Refining an antibody against Phytoplasma GrpE, one round at a time

The target is GrpE from Phytoplasma, a nucleotide exchange factor that helps Hsp70 chaperones release ADP. The site studied here poses a mixed chemical problem. Greasy side chains sit among acids, bases and histidines on a surface built from helices, strands and loops. A binder must cover the greasy parts with side chains of its own, give the charged groups suitable partners, and satisfy the polar backbone at the strand edges. The binder is an antibody Fv, with heavy chain HC and light chain LC. Both the structures and the effects described below were computed, not measured in an experiment.

Target sequence: MNKLKLQLEQQKKEFDEQILKNQAELINFKKRSKQQNIQDVKYASMNFIGDLLMPLEQLEKVLEYSTDNELLKKYLSGFRMIQQQIQNVLQTEGVEEIKALDKIFDPALHHAIETISDRKKPNKTNLKVLQKGYLYKEKILRPAMVQVNEWSDENGKN

Starting binder, HC then LC: VH: QVQLQQSGPEDVKPGASVKISCKASGYSVTSGFYFWNWVKQSPGKGLEWLAHIFSGEITYYNPSLKSRATLTVDKSSSTVYLELRSLTSEDSSVYYCARTDTRGGSFGMDYWGQGTTVTVSS VL: DIVMTQTPSSLPVSLGDQASISCRSSQSLSKSIVQSYLEWYLQKPGQSPKLLIYKVSNRASGVPDRFSGSGSGTDFTLKISRVEAEDLGIYYCFQYHVGRSTFGAGTKLELK

Structure prediction before any mutation:
């Protein structure tokens, strides 16, 4: 009976088991890497779109200007058409405005910059949108910046 | 890269005013993406949030400041200012500026200045 | 005003220990629907504070996964699974509330 032969067979078995474990770990790593790459590609434009929001908001403010000058009205109308085309491109890419005005405050979508306590208005509700929020596909580009109405009854129940 | 560079130390008398600067090189201080905060740390004590400014316009002040503080911005120099008036020895502290980035829904003070020491002595 | 009470004030540890730091608010941070974000900061000697955790449990960029935050209501915890020398310093909890935000008094994490 050869004790060295049994030891060699056991070492071979342990080596083969380690090879299988290493192969499984490699497969799992490749799977995680592929999923991460899919997410990276899906959201590759997110930073660019986020940076674009500020100049587009400034353009929107300019285009809200009201005037009696007929020539200026015509130019503003033309630029409003261009603005709408840009908004359509963003929407097709997956950019959506967070509708916050008159909604119940939602900390997943909204950020309160101001609070008031007006019992004549709905509780826990956004009364003003101070800056629009946006989603890009399934992620938040920027929460909506809102004024929230929050009050409590005198007994601490709300 | 966000780099917040604060103005140097201030040695002043009681009743004086100081104006501390915080330069946010590479970022617009009027951007709707950032809050600019000020935080005080007294010697041997913890941190106290003082104030912030959002979008260059919307300010909130800790009542402990007793209306003695004003936050302003200078867009052209990318600088936020904290002015403190009617100083007392209790105002002797280190004053930090800190940025809050609202993009992606994160809301921590993620970058800080090096601090500005203010010493009020008679 | 929301008072943030941290315990312990000093936490002596050996390197490799698990550490746990508690922060308790004087009123529930979930009672108001206005965001009351709970954050954790580390200040090392001679340095500015650094953000570790935002919104109770989210690690800031570059923060190792040995840091974890948890809690709700009035009770919040920061855990360090294996303390390293670079983790020593003073830890502050912080609550954000619109127009008024407060820090805890701090917890010093130090070697035994």
């Amino acid at each position: 009976m050869n004790k060295l032969k049994l030891q060699l067979e056991q070492q071979k078995k342990e080596f083969d088991e380690q090879i299988l474990k290493n192969q499984a770990e490699l497969i799992n790593f490749k799977k995680r890497s592929k999923q991460q790459n899919i997410q990276d590609v899906k959201y590759a434009s997110m930073n660019f779109i986020g940076d674009l929001l500020m100049p587009l908001e400034q353009l929107e403010k300019v285009l809200e200007y009201s005037t009696d000058n007929e020539l200026l009205k015509k130019y503003l109308s033309g630029f409003r058409m261009i603005q709408q085309q840009i908004q359509n491109v963003l929407q097709t890419e997956g950019v959506e405005e967070i509708k916050a005005l008159d909604k119940i405050f939602d900390p997943a979508l909204h950020h309160a910059i101001e609070t008031i306590s007006d019992r004549k208005k709905p509780n826990k509700t956004n009364l003003k949108v101070l800056q629009k929020g946006y989603l890009y596909k399934e992620k938040i580009l920027r929460p909506a910046m809102v004024q929230v109405n929050e009050w409590s009854d005198e007994n601490g129940k709300n | 890269q966000v780099q917040l560079q604060q103005s140097g130390p201030e040695d002043v008398k009681p009743g004086a005013s100081v104006k501390i600067s915080c330069k946010a090189s590479g970022y617009s201080v009027t951007s709707g993406f950032y809050f600019w905060n000020w935080v005080k740390q007294s010697p041997g004590k913890g941190l106290e949030w003082l104030a912030h400014i959002f979008s260059g316009e919307i300010t909130y002040y800790n009542p402990s400041l007793k209306s003695r503080a004003t936050l302003t911005v200078d867009k052209s120099s990318s600088t936020v200012y904290l002015e403190l008036r009617s100083l007392t020895s209790e105002d002797s502290s280190v004053y930090y500026c800190a940025r809050t980035d609202t993009r992606g829904g994160s809301f921590g003070m993620d970058y800080w200045g090096q601090g500005t020491t203010v010493t009020v002595s008679s | 005003d929301i008072v943030m009470t941290q315990t312990p004030s000093s936490l002596p540890v050996s390197l490799g220990d698990q550490a746990s730091i508690s922060c308790r608010s004087s009123q529930s941070l979930s009672k108001s629907i206005v965001q009351s974000y709970l954050e954790w900061y580390l200040q090392k000697p001679g340095q500015s504070p650094k953000l570790l955790i935002y919104k109770v449990s989210n690690r800031a960029s570059g923060v190792p996964d040995r840091f974890s935050g948890s809690g709700s209501g009035t009770d919040f915890t920061l855990k360090i699974s294996r303390v390293e020398a670079e983790d020593l310093g003073i830890y502050y909890c912080f609550q954000y509330h619109v127009g008024r935000s407060t820090f805890g008094a701090g917890t010093k994490l130090e070697l035994k």

Residues are numbered sequentially along each chain shown. In the starting model, HC F33, F35, F54 and I58 covered target G50, R142, H111, I113, Q131 and L130. HC R103 formed a salt bridge with target D51, while LC S32, I33, V34, Q35, Y96 and V98 lined the strands around target H111 to T115 and reached E150. Each round below started from the current lead, the best design so far.

Round 1. The binder was altered by HC F35Y in CDR-H1 and LC Y96F in CDR-L3. Its predicted grip on the target was thereby kept as it was, and the current lead stayed. Both residues lay against target H111. The new HC Y35 added a hydrogen bond to that histidine, while LC F96 kept its packing there without a hydroxyl. LC V98 lost its contact with target T115. Perhaps the gain and loss of polarity offset each other, though the pair cannot show this.

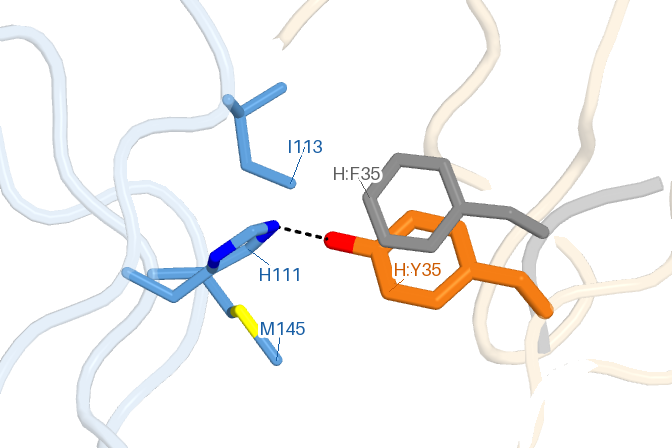
HC F35Y in close-up, with the old side chain in gray, the new one in orange and target residues H111, I113 and M145 in blue. Throughout, dashed lines are the polar contacts of just the one model drawn; a bond that most other predictions lack is treated as absent in the text.

Round 2. After HC Y60W in CDR-H2, the binder was predicted to hold on to the target about as tightly as the current lead did, so the lead stayed. Y60 had used its side chain to hydrogen-bond the backbone of target I113 and had also rested against that residue. W60 kept the hydrogen bond but not the packing. The retained bond may be why little changed: extra aromatic bulk brought no new contact.

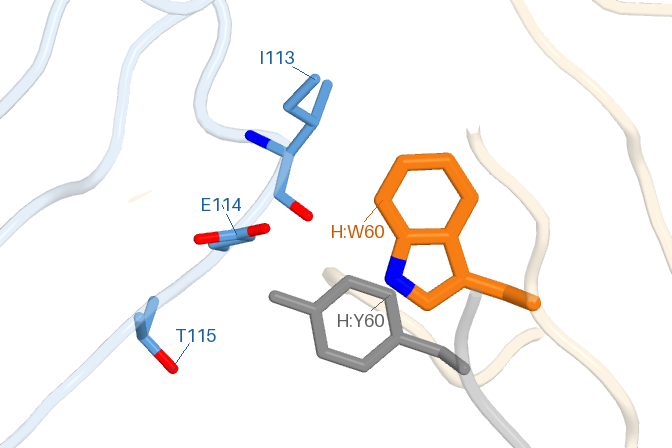
HC Y60W beside target I113, E114 and T115.

Round 3. Introducing HC F107I into CDR-H3 was predicted to keep the binder's affinity for the target, and the lead was not replaced. F107 had lain against target H111 and P143; the smaller, non-aromatic I107 held neither. The salt bridge between HC R103 and target D51 also disappeared from the model. These losses would suggest weaker binding, so the contacts do not explain the level result.

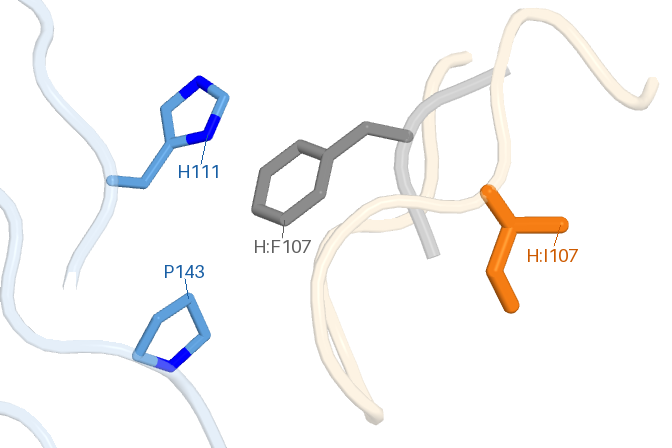
HC F107I, with target H111 and P143 drawn.

Round 4. The binder was changed by LC L29I in CDR-L1. What followed for binding was, by prediction, no net effect, and the lead stayed. Neither leucine nor isoleucine touched the target steadily. Elsewhere, LC Y37 gained a hydrogen bond to target H111, while HC F107 lost target P143 and LC V34 lost target V148. The two side chains are similar in size and greasiness, which fits the small effect.

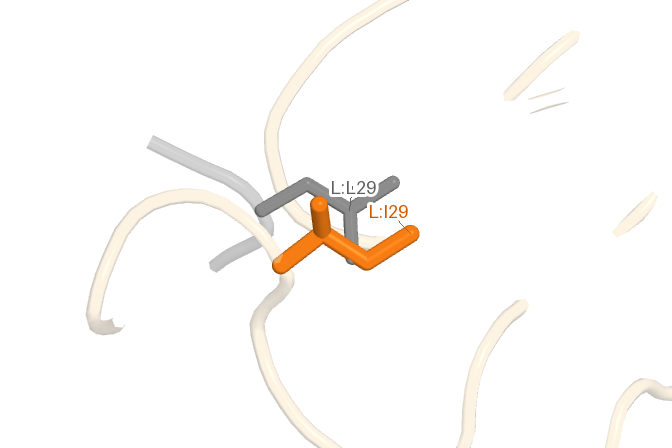
LC L29I, where no target residue is close enough to be drawn.

Round 5. Quick pass on HC G104I in CDR-H3: it seemed binding-neutral in the prediction, and the lead stayed. G104 had joined its backbone to that of target L141 by a hydrogen bond. I104 lost this link and found no lasting replacement. Gone too were the HC R103 salt bridge with target D51, the HC F107 contact with target P143 and the LC Y96 contact with target H111. Nothing in the contacts accounts for so little change.

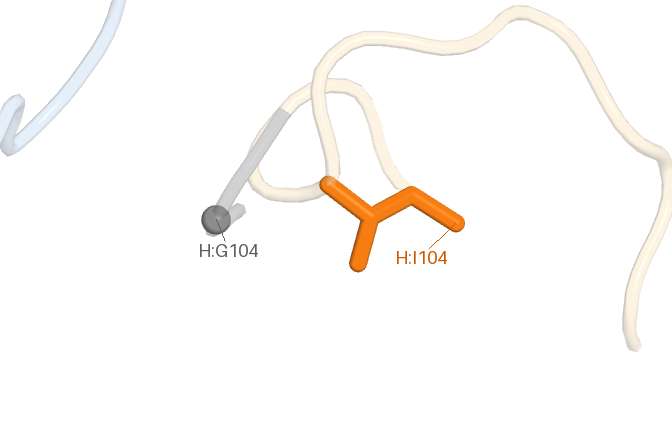
HC G104I, with the old binder laid onto the new pose and no target residue close enough to be drawn.

Round 6. The binder was altered by LC Q35L in CDR-L1. Its predicted grip was thereby kept as it was, leaving the lead in place. Q35 had packed against target H111, hydrogen-bonded to it, and used its side chain to reach the backbone of target A112. Greasy L35 cannot make such side-chain hydrogen bonds, and it kept no stable contact. HC R103 also lost its salt bridge with target D51. HC G104 gained a backbone-to-backbone hydrogen bond with target I140, which may have compensated in part.

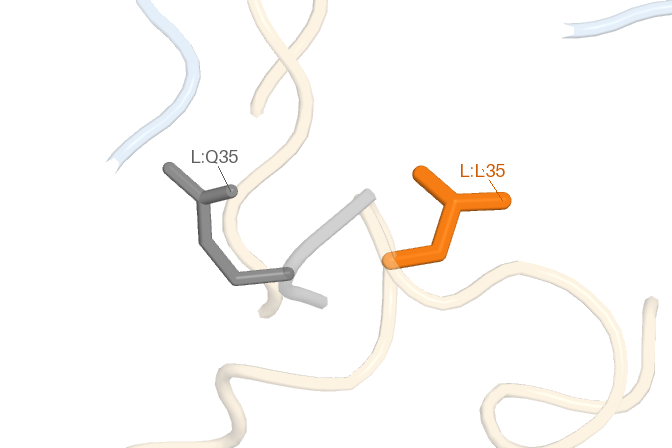
LC Q35L, with the old binder laid onto the new pose and no target residue close enough to be drawn.

Round 7. After HC S31T and HC F33I, both in CDR-H1, the binder was expected to hold on about as tightly as the current lead, which therefore stayed. S31 had only grazed target M54, whereas T31 settled against it. F33 had covered target G50 and R142, and I33 lost both. LC V98 also let go of target T115. Threonine's added methyl group may have offset some of the lost aromatic surface, but the two effects were not separated.

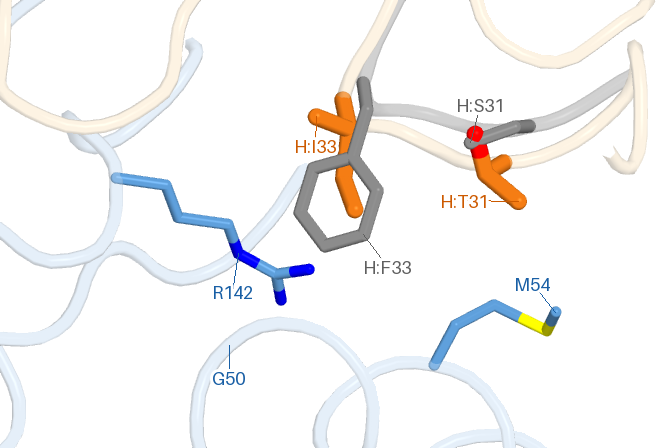
HC S31T and F33I, with target G50, M54 and R142 drawn.

Round 8. Introducing HC R103W in CDR-H3 and LC Y96H in CDR-L3 was predicted to lower the binder's affinity for the target, so the lead stayed. R103 had formed a salt bridge with target D51, and Y96 had rested against target H111. The new complex was not modelled reliably enough to read its contacts. Tryptophan cannot replace arginine's positive charge, which may have contributed. Yet that salt bridge had vanished in earlier rounds without a drop, and the pair does not show which substitution mattered.

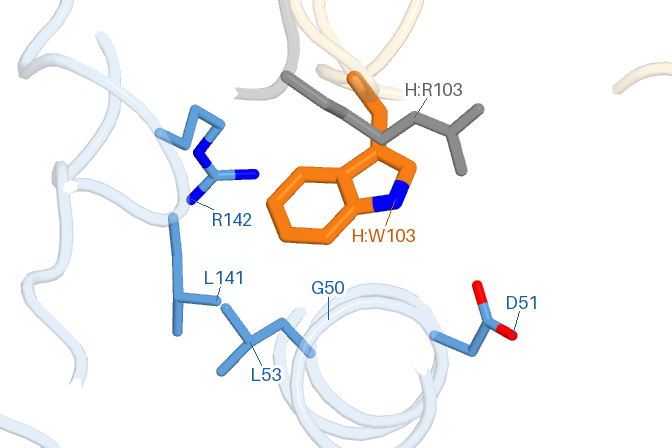
HC R103W near target G50, D51, L53, L141 and R142.

Round 9. The binder was changed by LC I33P in CDR-L1. What followed for binding was no net effect, as predicted, and the lead stayed. I33 had covered target F105 and K124, and its backbone had hydrogen-bonded to target E150. P33 kept only packing against E150, and HC F107 lost target P143. The contact with E150 may have softened the loss, but the contacts alone would not have foretold a level result.

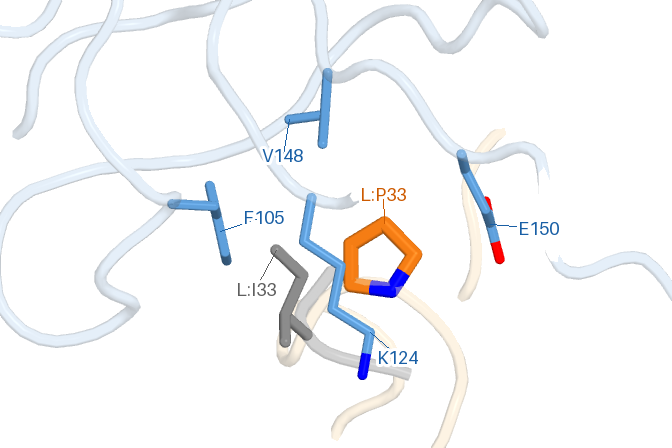
LC I33P, with target F105, K124, V148 and E150 drawn.

Round 10. Quick pass on HC G32P in CDR-H1 and LC Q35N in CDR-L1: together they seemed to hurt binding in the prediction, and the lead stayed. G32 had only brushed target Q131 and M145, while Q35 had held target H111 and the A112 backbone. No dependable model of the new contacts emerged. Since Q35L had been level, losing glutamine's contacts need not be costly. Rigid proline in place of flexible glycine is a plausible culprit, but the pair leaves this open.

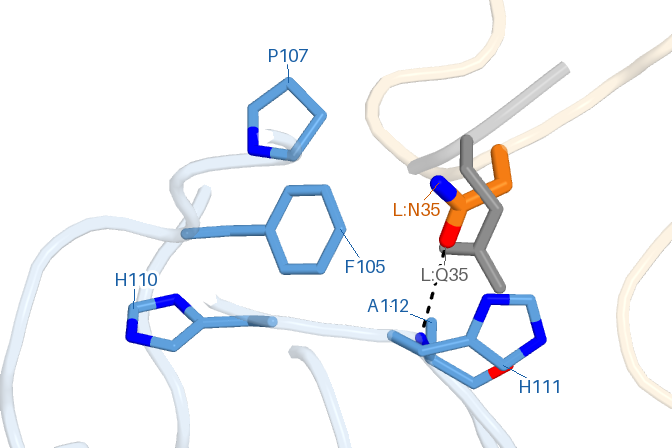
LC Q35N, with target F105, P107, H110, H111 and A112 drawn.

Round 11. The binder was altered by HC Y60N in CDR-H2. Its predicted grip on the target was thereby tightened, and this design became the current lead. Like Y60, N60 used its side chain to hydrogen-bond the backbone of target I113, but it gave up the packing against that residue. W60 had kept the same bond without improving on tyrosine, so the bond alone cannot explain the gain. A smaller polar side chain may simply suit this spot better.

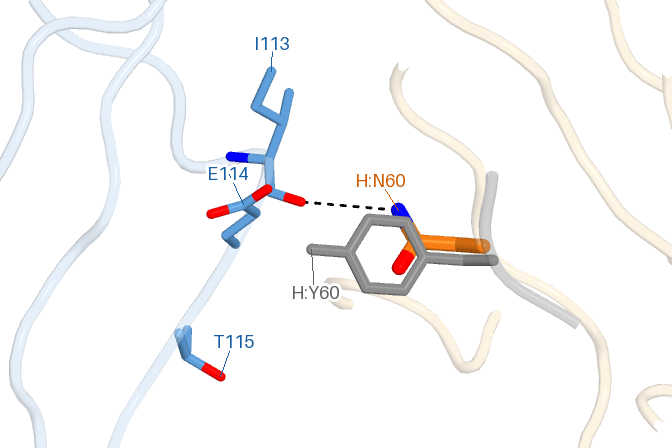
HC Y60N beside target I113, E114 and T115.

Round 12. After HC G104L in CDR-H3 and LC I33L in CDR-L1, the binder was predicted to hold on about as tightly as the current lead, which stayed. L104 lost the backbone link to target L141. L33 exchanged packing on target K124 and a backbone hydrogen bond to target E150 for packing on E150. HC T102 gained target H111, and LC H97 gained a hydrogen bond to E150. Against that, HC F107 lost target P143, and LC Y37 and Y96 each lost a contact with H111. Gains and losses may roughly have balanced.

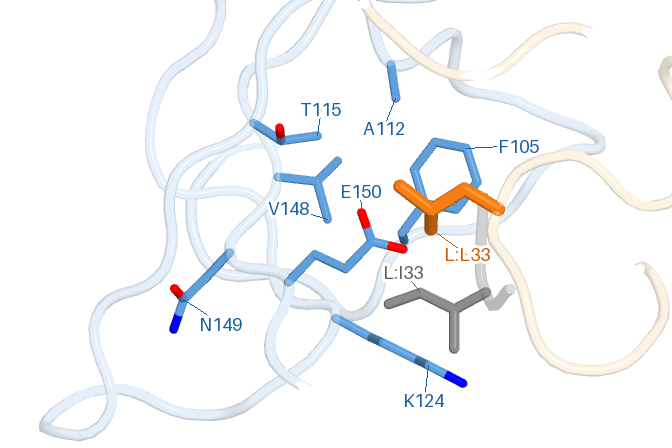
LC I33L, with target F105, A112, T115, K124, V148, N149 and E150 drawn.

Round 13. Introducing HC D101N into CDR-H3 was predicted to raise the binder's affinity for the target by a large margin, and the design became the current lead. Neither D101 nor N101 touched the target steadily. Nearby, HC T102 gained target P143 and HC R103 gained packing on target G50, while HC F107 lost P143. Asparagine is close to aspartate in size but carries no negative charge, which may ease a loop that works near acidic target D51. The contacts alone do not account for so large a gain.

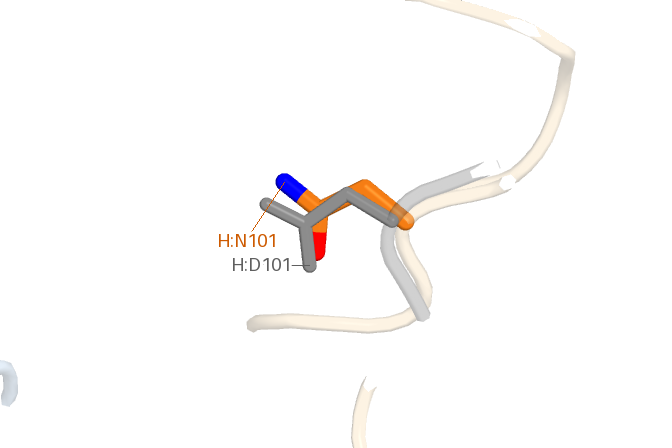
HC D101N, where no target residue is close enough to be drawn.

Round 14. The binder was changed by HC S31F in CDR-H1. What followed for binding was, in the prediction, no net effect, and the lead stayed. S31 had only skimmed target M54; F31 lay firmly against it. LC Y37 also gained a hydrogen bond to target H111, but HC F35 lost target M145. The new greasy contact may have been offset by that loss.

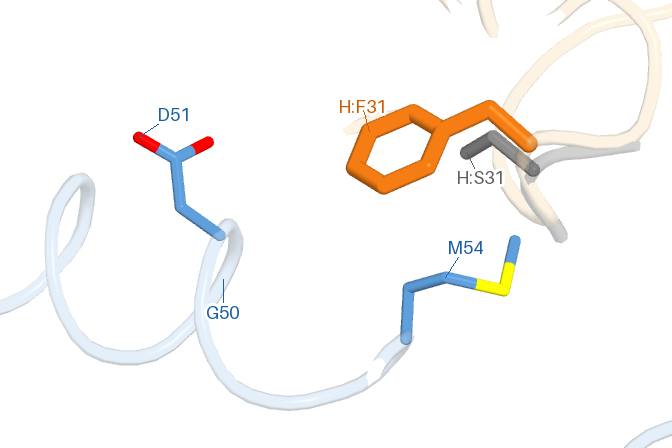
HC S31F, with target G50, D51 and M54 drawn.

Round 15. Quick pass on LC K31Y in CDR-L1: it seemed binding-neutral by prediction, so the lead stayed. Neither lysine nor tyrosine made a lasting contact with the target, and HC R103 lost its packing on target G50. Removing a positive charge and adding an aromatic ring probably mattered little because this side chain does not take a direct part in the interface.

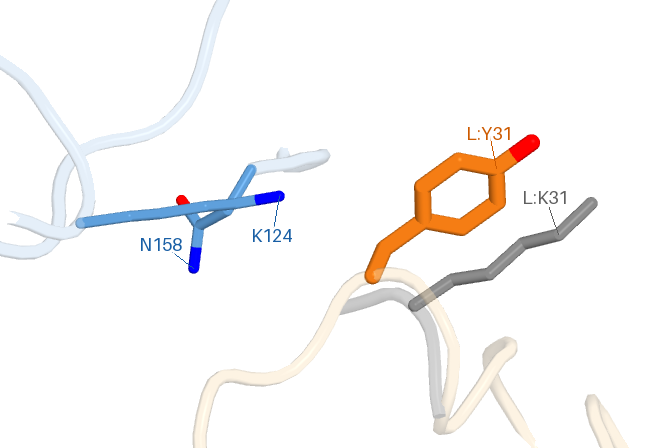
LC K31Y, with target K124 and N158 drawn.

Round 16. The binder was altered by HC G32Y in CDR-H1 and HC E57D in CDR-H2. Its predicted grip on the target was thereby loosened, and the lead stayed. G32 had only brushed target Q131, R142 and M145. Y32 lay against Q131, R142 and the target's own E57. The binder's residue 57 touched nothing steadily before or after, and HC R103 lost target G50. More contact at position 32 therefore came with weaker predicted binding. Tyrosine's bulk may have disturbed the fit, but the pair does not isolate it.

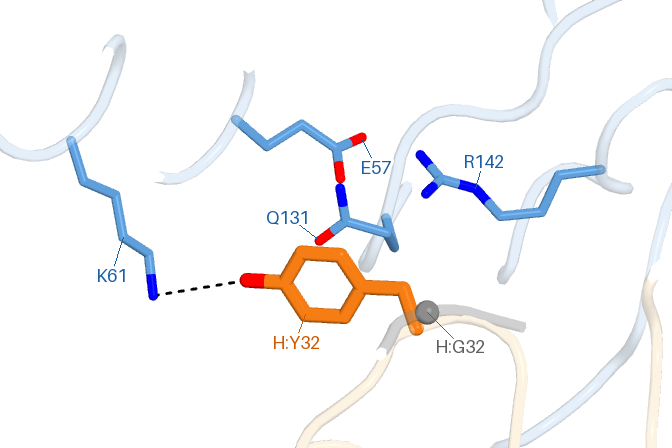
HC G32Y, with target E57, K61, Q131 and R142 drawn.

Round 17. After HC I58K in CDR-H2 and HC T102I in CDR-H3, the binder was predicted to hold on more tightly than the current lead did, and it took over as lead. I58 had covered target I113, E114 and L130. K58 kept L130 and formed a salt bridge with E114, pairing opposite charges. I102 kept target P143 and M145 and added R142. The side-chain hydrogen bond from HC N60 to the I113 backbone was lost. Both new side chains made sensible contacts, but the gain belongs to the pair.

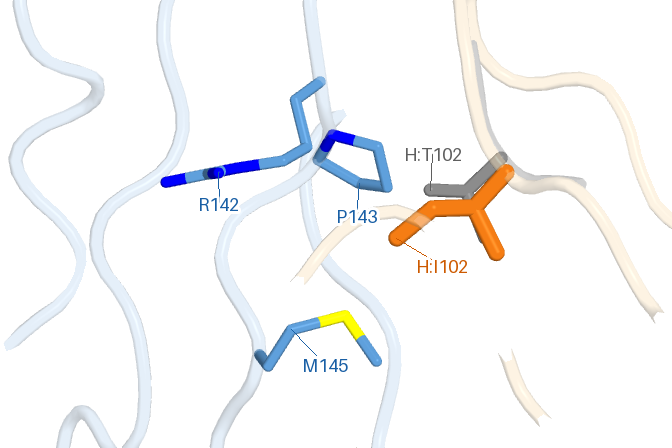
HC T102I, with target R142, P143 and M145 drawn.

The overall best design was this last lead, carrying HC I58K, Y60N, D101N and T102I. It was predicted to bind far better than the starting binder.

Final binder, HC then LC: VH: QVQLQQSGPEDVKPGASVKISCKASGYSVTSGFYFWNWVKQSPGKGLEWLAHIFSGEKTNYNPSLKSRATLTVDKSSSTVYLELRSLTSEDSSVYYCARTNIRGGSFGMDYWGQGTTVTVSS VL: DIVMTQTPSSLPVSLGDQASISCRSSQSLSKSIVQSYLEWYLQKPGQSPKLLIYKVSNRASGVPDRFSGSGSGTDFTLKISRVEAEDLGIYYCFQYHVGRSTFGAGTKLELK

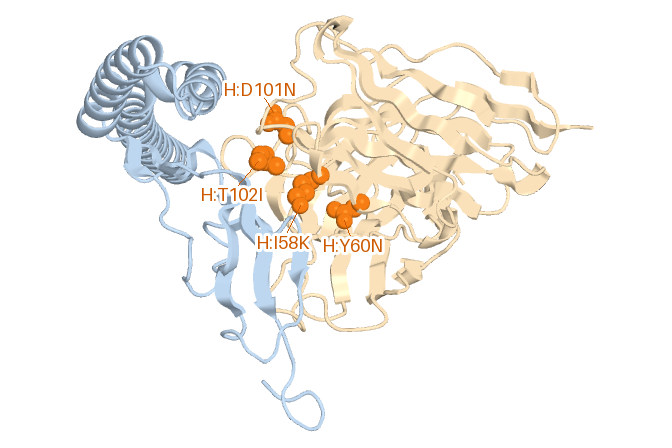
The whole final complex, with the target in pale blue, the binder in pale orange and the side chains that differ from the start as orange spheres.

What this target wants from a binder, as far as the predictions go, is greasy cover with well-placed charge. In the final model, HC F33, F35 and F54 spread over target G50, R142, I113, Q131 and M145, while LC V34 and V98 filled the strand surface around A112 to T115. Aromatic and compact greasy side chains suit these places, although F54, V34 and V98 were never varied, and the changes at F33 and F35, each made with a partner, were level.

Charge should match its surroundings. The predictions favored lysine at HC 58, facing target E114, and isoleucine at HC 102, against R142, P143 and M145, but only as a pair. Arginine at HC 103 suits target D51; its one replacement, made alongside another, was predicted to be worse. At HC 101, neutral asparagine was strongly favored over aspartate, and at HC 60 small, polar asparagine was favored over tyrosine, while tryptophan gave no gain.

The main thing to avoid is replacing the glycine at HC 32: proline and tyrosine both appeared in weakened designs, though each had a partner. HC 104 and 107, and LC 33, tolerated the changes tried, as did LC 35 when changed to leucine alone. Contacts there are therefore a poor guide to what can be altered. The broader lesson is that more contact did not reliably mean tighter predicted binding, and the largest gain came from a residue that never steadily touched the target.